# Designing a minibinder for a Bacteroidales DUF4248 domain-containing protein

The target, a DUF4248 domain-containing protein from Bacteroidales: MRNKQERTVIHVEISGLHFYFGSLTAVYTKFTPEQLGVALGTLRNYRVTSDKPYQNSKCIIRKGILVTVQKSVI

The starting binder: SEEEKERIAREIVRVLMEEGVEKAREVVKRLREEYGIDRLRDVADDLEEFAEIIKNHGPEAAVKIMLNLLMN

Co-folded model of the target and the binder:
Amino acid sequence: MRNKQERTVIHVEISGLHFYFGSLTAVYTKFTPEQLGVALGTLRNYRVTSDKPYQNSKCIIRKGILVTVQKSVI
Amino acid sequence: SEEEKERIAREIVRVLMEEGVEKAREVVKRLREEYGIDRLRDVADDLEEFAEIIKNHGPEAAVKIMLNLLMN
Repeated sequence: MRNKQERTVIHVEISGLHFYFGSLTAVYTKFTPEQLGVALGTLRNYRVTSDKPYQNSKCIIRKGILVTVQKSVI
Repeated sequence: SEEEKERIAREIVRVLMEEGVEKAREVVKRLREEYGIDRLRDVADDLEEFAEIIKNHGPEAAVKIMLNLLMN
């Protein structure tokens, strides 16, 4: 079942640079596990939330809410 | 087991390309039940995203990302 109750944004901070993605899966279209120091399944198990970023020696990965001018569907 | 998961990922990607998301969903459900791989629930949840990855980045990128998910 597809249910988009809120829009998430994934923020990757790496080497002083900042990248934004629509999902954890999308992160791996640009970065490899070796570049980030973490694999996709590991990030899913970690369960990144707005209060719980993932951080290692190579990067910081944060989850946020994308706010737009459009109303969310209830 | 890695070889098995790679074959599974390649089959799912092929079905996504050739038959679409809904057929791929049926295949993923069958494969999850047959092989007992719970991570395939996560694959099923993301099938439309994998279809977009195939379109924008190619099928090998989708296989690699899907295998990344299945192995961990």

Every structure and binding outcome here is computed, so each is a plausible estimate and none is a measurement.

1. Our template, the best design so far, is initially the starting binder. Its Ile65, on helix 4, rests against target Tyr28 and Thr29. Does swapping Ile65 to Phe make it bind less well? Prediction: Yes, less well. The variant finds no reliable position on the target, so its contacts are unknown. A rigid aromatic ring may be too bulky for the space that isoleucine fills.

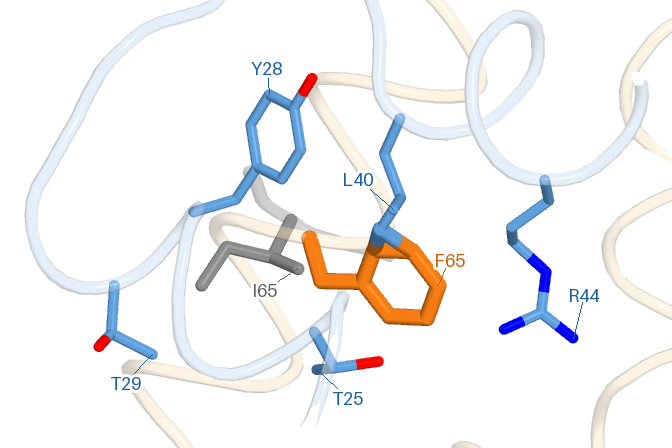
Binder Ile65 to Phe, with the old side chain gray, the new one orange, and target Thr25, Tyr28, Thr29, Leu40 and Arg44 blue. Dashes in these pictures mark polar contacts in a single prediction; the text counts only contacts that most of the models share.

2. Now rank Ile65 to Met, at the same contact with target Tyr28 and Thr29, against the template. Which binds more strongly? Prediction: The template does. The variant's placement is again uncertain. Methionine is hydrophobic and flexible enough to bend around obstacles, which suggests that the site needs more than a greasy side chain.

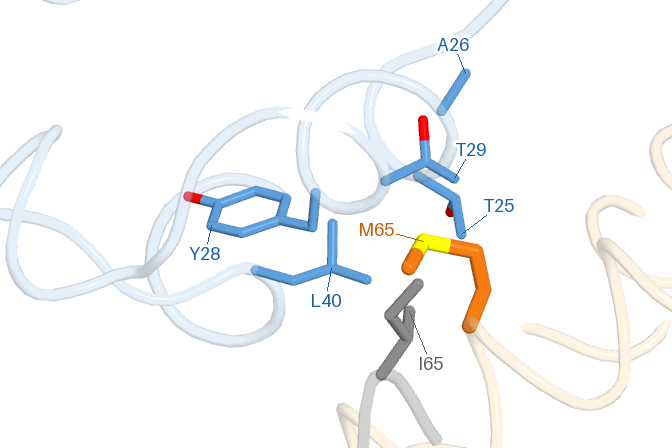
Binder Ile65 to Met, near target Thr25, Ala26, Tyr28, Thr29 and Leu40.

3. Might Ile65 to Leu, still facing target Tyr28 and Thr29, be expected to bind more poorly? Prediction: Yes, poorer binding is expected. No dependable complex emerges. Leucine matches isoleucine in size but branches farther from the backbone, so all three swaps point to isoleucine's particular shape as the likely requirement. Ile65 stays.

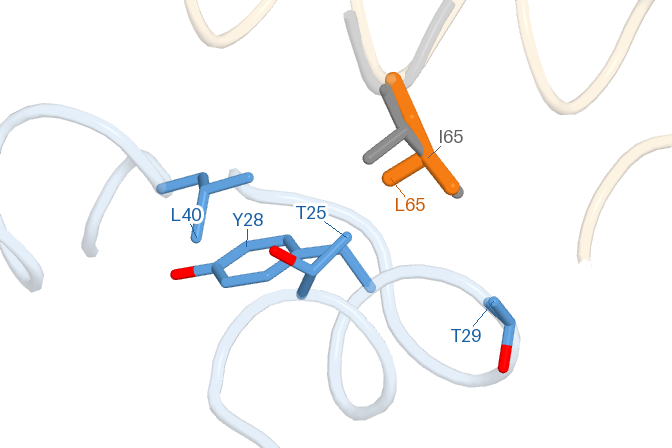
Binder Ile65 to Leu, near target Thr25, Tyr28, Thr29 and Leu40.

4. On binder helix 3, Asp42 touches target Arg44, while Glu49 hydrogen-bonds to target Ser23 and lies against Thr25. On helix 4, Asn68 touches target Leu40 and hydrogen-bonds to its backbone. Asp42 to Glu, Glu49 to Asp and Asn68 to Asp together: good idea or bad? Prediction: Bad idea; binding drops. The variant cannot be placed with confidence. Two acids change reach and another is added, and this round cannot separate their effects.

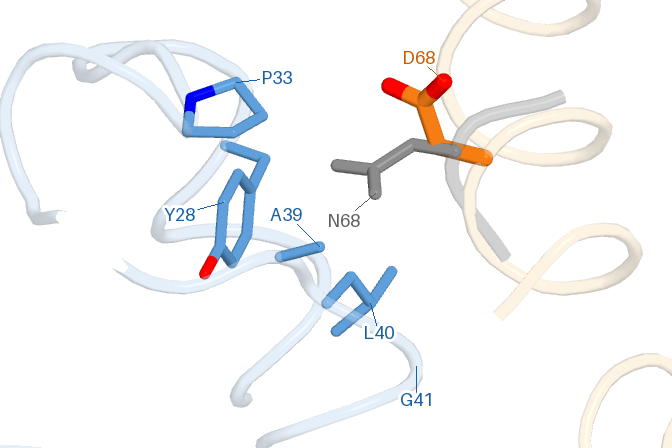
Binder Asn68 to Asp, near target Tyr28, Pro33, Ala39, Leu40 and Gly41.

5. Binder Glu48, on helix 3, has no lasting contact with the target. Can the Glu48 to Trp variant out-bind the template? Prediction: No, it roughly ties. The new ring reaches target Met1, but chain ends are often mobile, so that contact may be worth little. The template keeps Glu48.

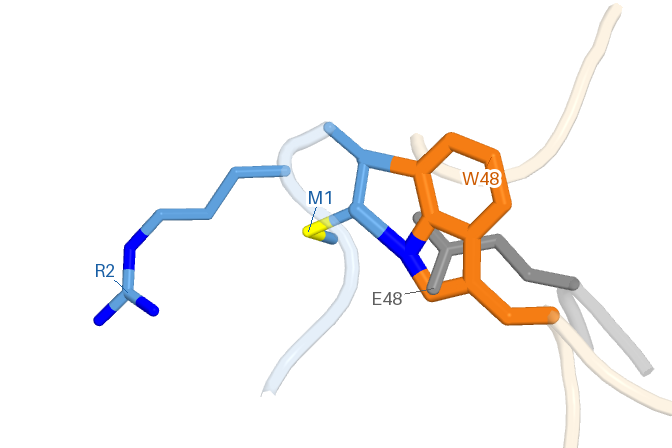
Binder Glu48 to Trp, with target Met1 and Arg2.

6. Unlike Glu48, binder Ile53 on helix 3 does meet the target, at Thr29, and binder Leu69 on helix 4 meets target Leu40 and Arg44. Would combining Glu48 to Arg, Ile53 to Phe and Leu69 to Val give the target a stronger partner? Prediction: No, a weaker one. There is no trustworthy arrangement to inspect. Enlarging one hydrophobic side chain while shortening another could spoil the fit, though the charge reversal may also contribute.

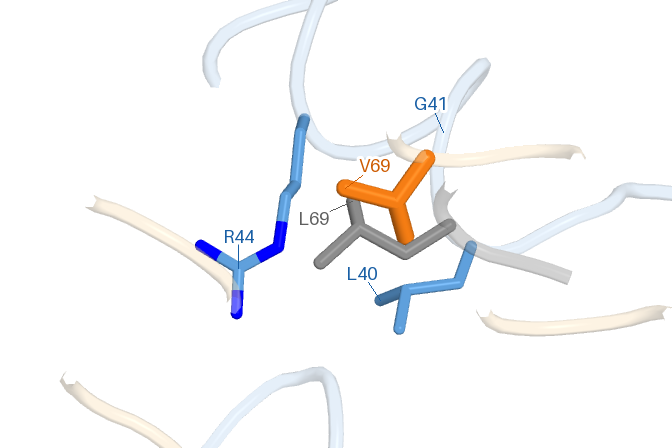
Binder Leu69 to Val, with target Leu40, Gly41 and Arg44.

7. Binder Phe50, on helix 3, leans on target Thr25. Does the Phe50 to Trp variant bind less well than the template? Prediction: No, it binds better. Trp50 still touches target Thr25, and its broader ring may cover that surface more fully. The contacts do not clearly explain the gain, however: binder Asp46 loses its hydrogen bond to target Thr25, and binder Arg39 comes near the similarly positive target Arg44. Trp50 joins the template.

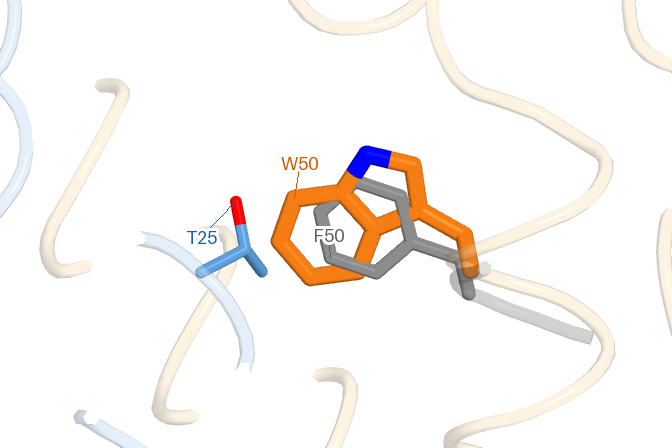
Binder Phe50 to Trp, beside target Thr25.

8. In this template, Asp42 both touches target Arg44 and forms a salt bridge with it. Which binds more strongly, the Asp42 to Leu variant or the template? Prediction: The template is stronger. The variant settles into no clear binding position. Leucine cannot pair with arginine's charge, and its hydrophobic bulk may sit awkwardly here; either could account for the loss.

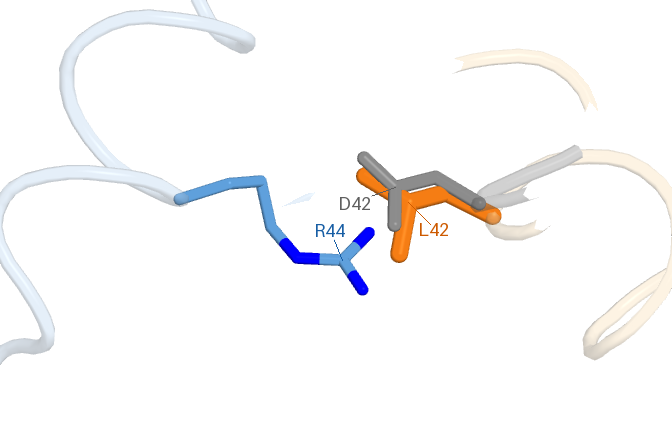
Binder Asp42 to Leu, beside target Arg44.

9. Binder Asn68 hydrogen-bonds to the backbone of target Leu40. Might Asn68 to Asp, now on its own, bind more poorly? Prediction: No; binding should be similar. Aspartate has nearly the same shape and keeps the bond, presumably by accepting it as asparagine can. This hints that the other swaps caused the drop in round 4, although the template has since changed. We retain Asn68.

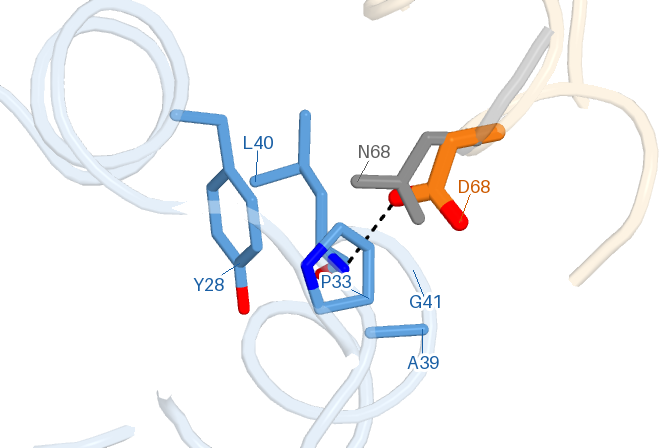
Binder Asn68 to Asp, with target Tyr28, Pro33, Ala39, Leu40 and Gly41.

10. Back on helix 3, binder Arg39 hydrogen-bonds to target Asn45 and the Gly41 backbone, touching Gly41 and lying close to Arg44. Binder Asp42 pairs with that target arginine, and binder Glu49 bonds to target Ser23 and touches Thr25. So, Arg39 to Met, Asp42 to Pro and Glu49 to Val: good idea or bad? Prediction: Good idea; affinity rises greatly. The binder shifts on the target. Val49 lies against target Thr25 and Ala26, Pro42 touches target Arg44, and Met39 makes no consistent contact. Binder Asp46 now rests on target Thr25 and regains its hydrogen bond there, while Trp50 reaches target Leu40. In exchange, binder Ile65, Asn68 and Asn72 lose their respective contacts with target Thr29, Leu40 and Ala39. Helix 3 may be seated more snugly, but this round credits no single swap. All three enter the template.

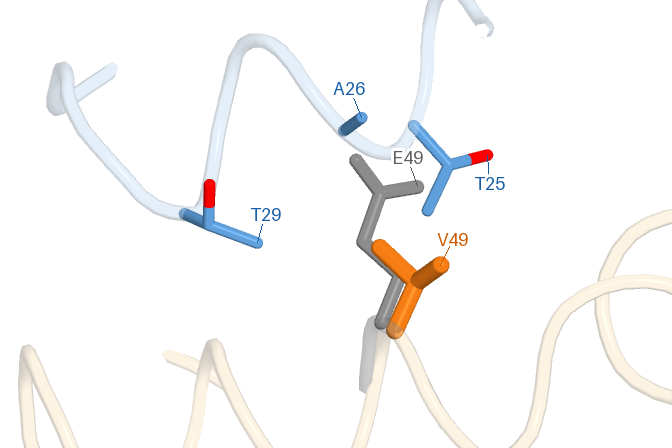
Binder Glu49 to Val, with target Thr25, Ala26 and Thr29, the old binder overlaid on the new pose.

11. Binder Met39 has no regular partner on the target. Can the reverse swap, Met39 to Arg, out-bind the template? Prediction: No, they are about level. Arginine recovers its hydrogen bond to target Asn45 but again approaches the positive Arg44, and these effects may cancel. Met39, which stays, therefore seems to explain little of the preceding gain.

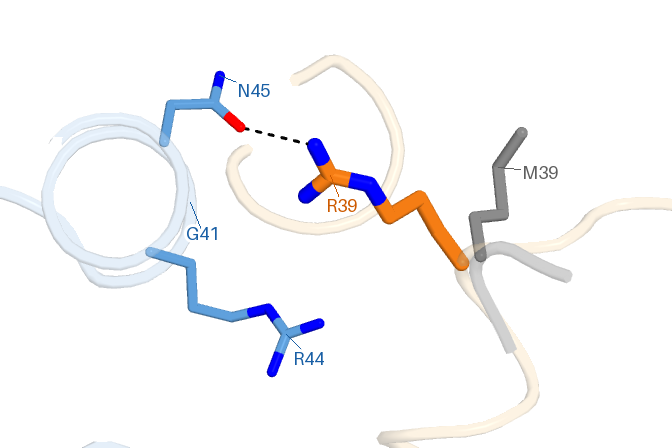
Binder Met39 to Arg, with target Gly41, Arg44 and Asn45.

12. Binder Ile53 presses against target Tyr28 and Thr29. Binder His57, also on helix 3, hydrogen-bonds to both their backbones and touches target Thr29 and Thr32, while binder Leu69 meets target Leu40. Could Ile53 to Gln, His57 to Asn and Leu69 to Phe give the target a stronger partner? Prediction: No, a far weaker one. No convincing complex forms. Lost hydrophobic packing at 53, shorter reach at 57 and crowding at 69 are all possible causes.

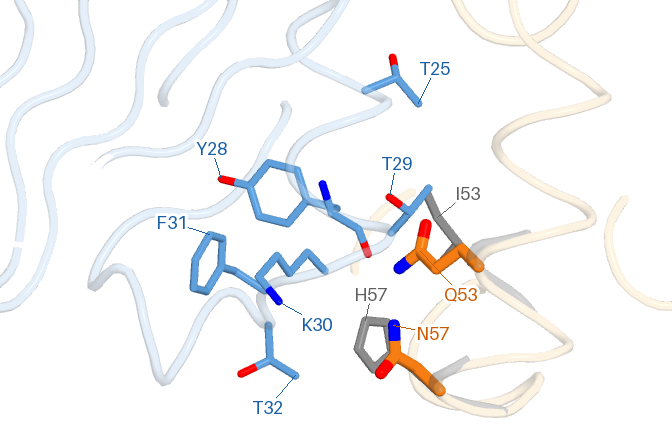
Binder His57 to Asn and Ile53 to Gln, overlaid on the template's pose, with target Thr25 and Tyr28 through Thr32.

13. Binder Val49 sits against target Thr25 and Ala26. Does returning Val49 to Glu make the design bind less well? Prediction: Yes, far less well. Its position on the target becomes uncertain. This small patch, with its methyl groups, probably suits compact valine better than a long, charged side chain that prefers water. The isolated reversal suggests that Val49 was central to the gain in round 10.

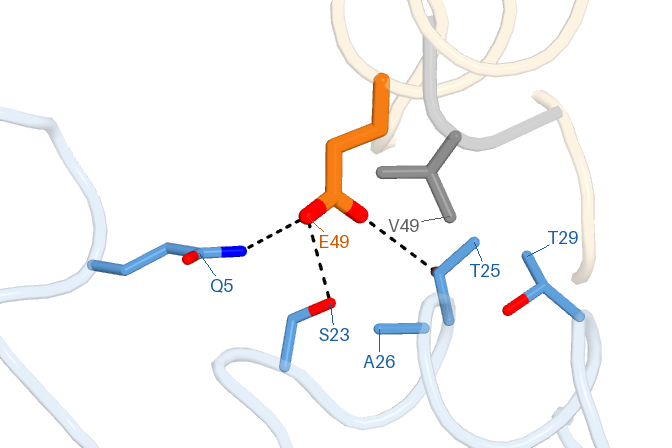
Binder Val49 to Glu, with target Gln5, Ser23, Thr25, Ala26 and Thr29.

14. Recall that binder His57 bonds to the backbone of target Tyr28 and Thr29 and touches Thr29 and Thr32. Rank His57 to Tyr against the template: which binds more strongly? Prediction: The template, by a wide margin. The variant has no well-defined placement. Tyrosine is also aromatic, but it is longer and lacks the ring nitrogens, so it probably cannot reproduce those backbone bonds.

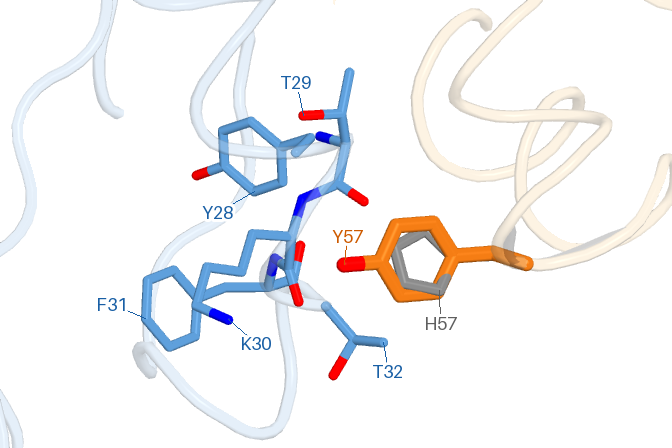
Binder His57 to Tyr, overlaid on the template's pose, with target Tyr28 through Thr32.

15. Binder Glu52, on helix 3, lies against target Thr29. Might Glu52 to Ala be expected to bind more poorly? Prediction: Yes, much poorer binding is expected. Alanine holds no stable contact with the target, and the binder moves. A lone methyl group may be too short to brace the helix against target Thr29, though that contact hardly explains so large a drop.

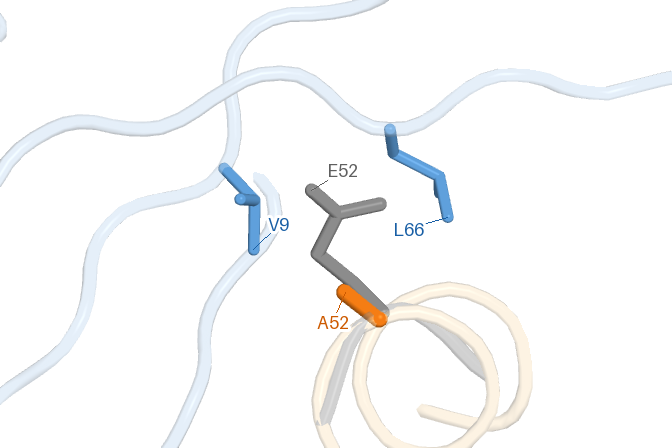
Binder Glu52 to Ala, with target Val9 and Leu66, the old binder overlaid on the new pose.

16. Binder Pro42 touches target Arg44. What about Pro42 to Glu: good idea or bad? Prediction: Good idea; affinity rises. Glu42 forms a salt bridge with target Arg44, binder Met39 now touches that arginine too, and binder Asn68 gains a hydrogen bond to target Thr42. Charge pairing probably helps, and removing proline may steady the helix. Glu42 also appeared in round 4, but with other swaps and on a different template. This time it is carried forward.

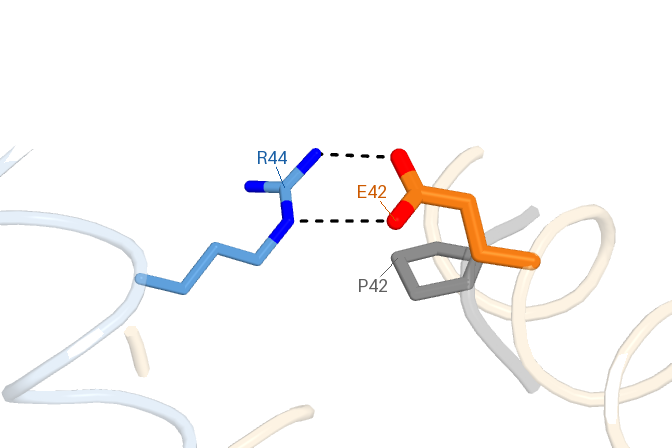
Binder Pro42 to Glu, beside target Arg44.

17. Return to binder Glu52 and its contact with target Thr29. Can the Glu52 to Asp variant out-bind the template? Prediction: No, it comes out about even. The shorter acid still touches target Thr29. Set beside alanine, this suggests that the position needs enough reach, a negative charge or both. Glu52 stays.

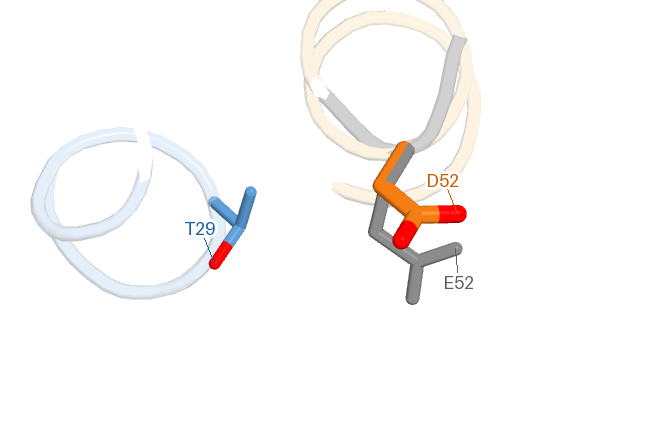
Binder Glu52 to Asp, beside target Thr29.

The best design overall comes from round 16 and is predicted to bind far better than the start. It carries Arg39 to Met, Asp42 to Glu, Glu49 to Val and Phe50 to Trp.

Its sequence: SEEEKERIAREIVRVLMEEGVEKAREVVKRLREEYGIDMLREVADDLEVWAEIIKNHGPEAAVKIMLNLLMN

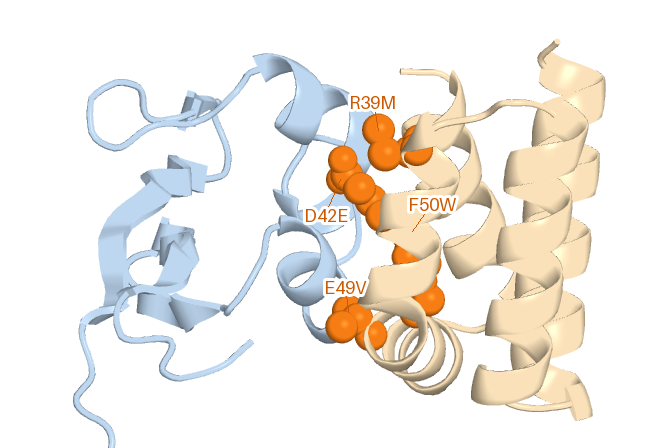
The whole final complex, with the target pale blue, the binder pale orange and the side chains that differ from the start as orange spheres.

What, then, does this target want? Along binder helix 3, the predictions favor a compact hydrophobic valine at 49 against target Thr25 and Ala26, and a broad tryptophan at 50 against target Thr25 and Leu40. Around these, they favor an acid at 42 to pair with target Arg44, glutamate or aspartate at 52 against target Thr29, and histidine at 57 to bond to the backbone of target Tyr28 and Thr29. On helix 4 they favor isoleucine at 65, which ends up against target Tyr28, Pro33 and Leu40, although its alternatives were tried only before the binder shifted.

The modelled interface also uses hydrophobic contacts from binder Ile53 and Leu69, hydrogen bonds from binder Asp46, Asn56 and Asn72, and a salt bridge from binder Lys64 to target Glu34, but no swap tests these individually. Binder positions 39, 48 and 68 tolerate the single swaps tried.

The predictions argue against glutamate at binder position 49, leucine or proline in place of the acid at 42, alanine at 52, tyrosine at 57, and even close hydrophobic relatives of isoleucine at 65.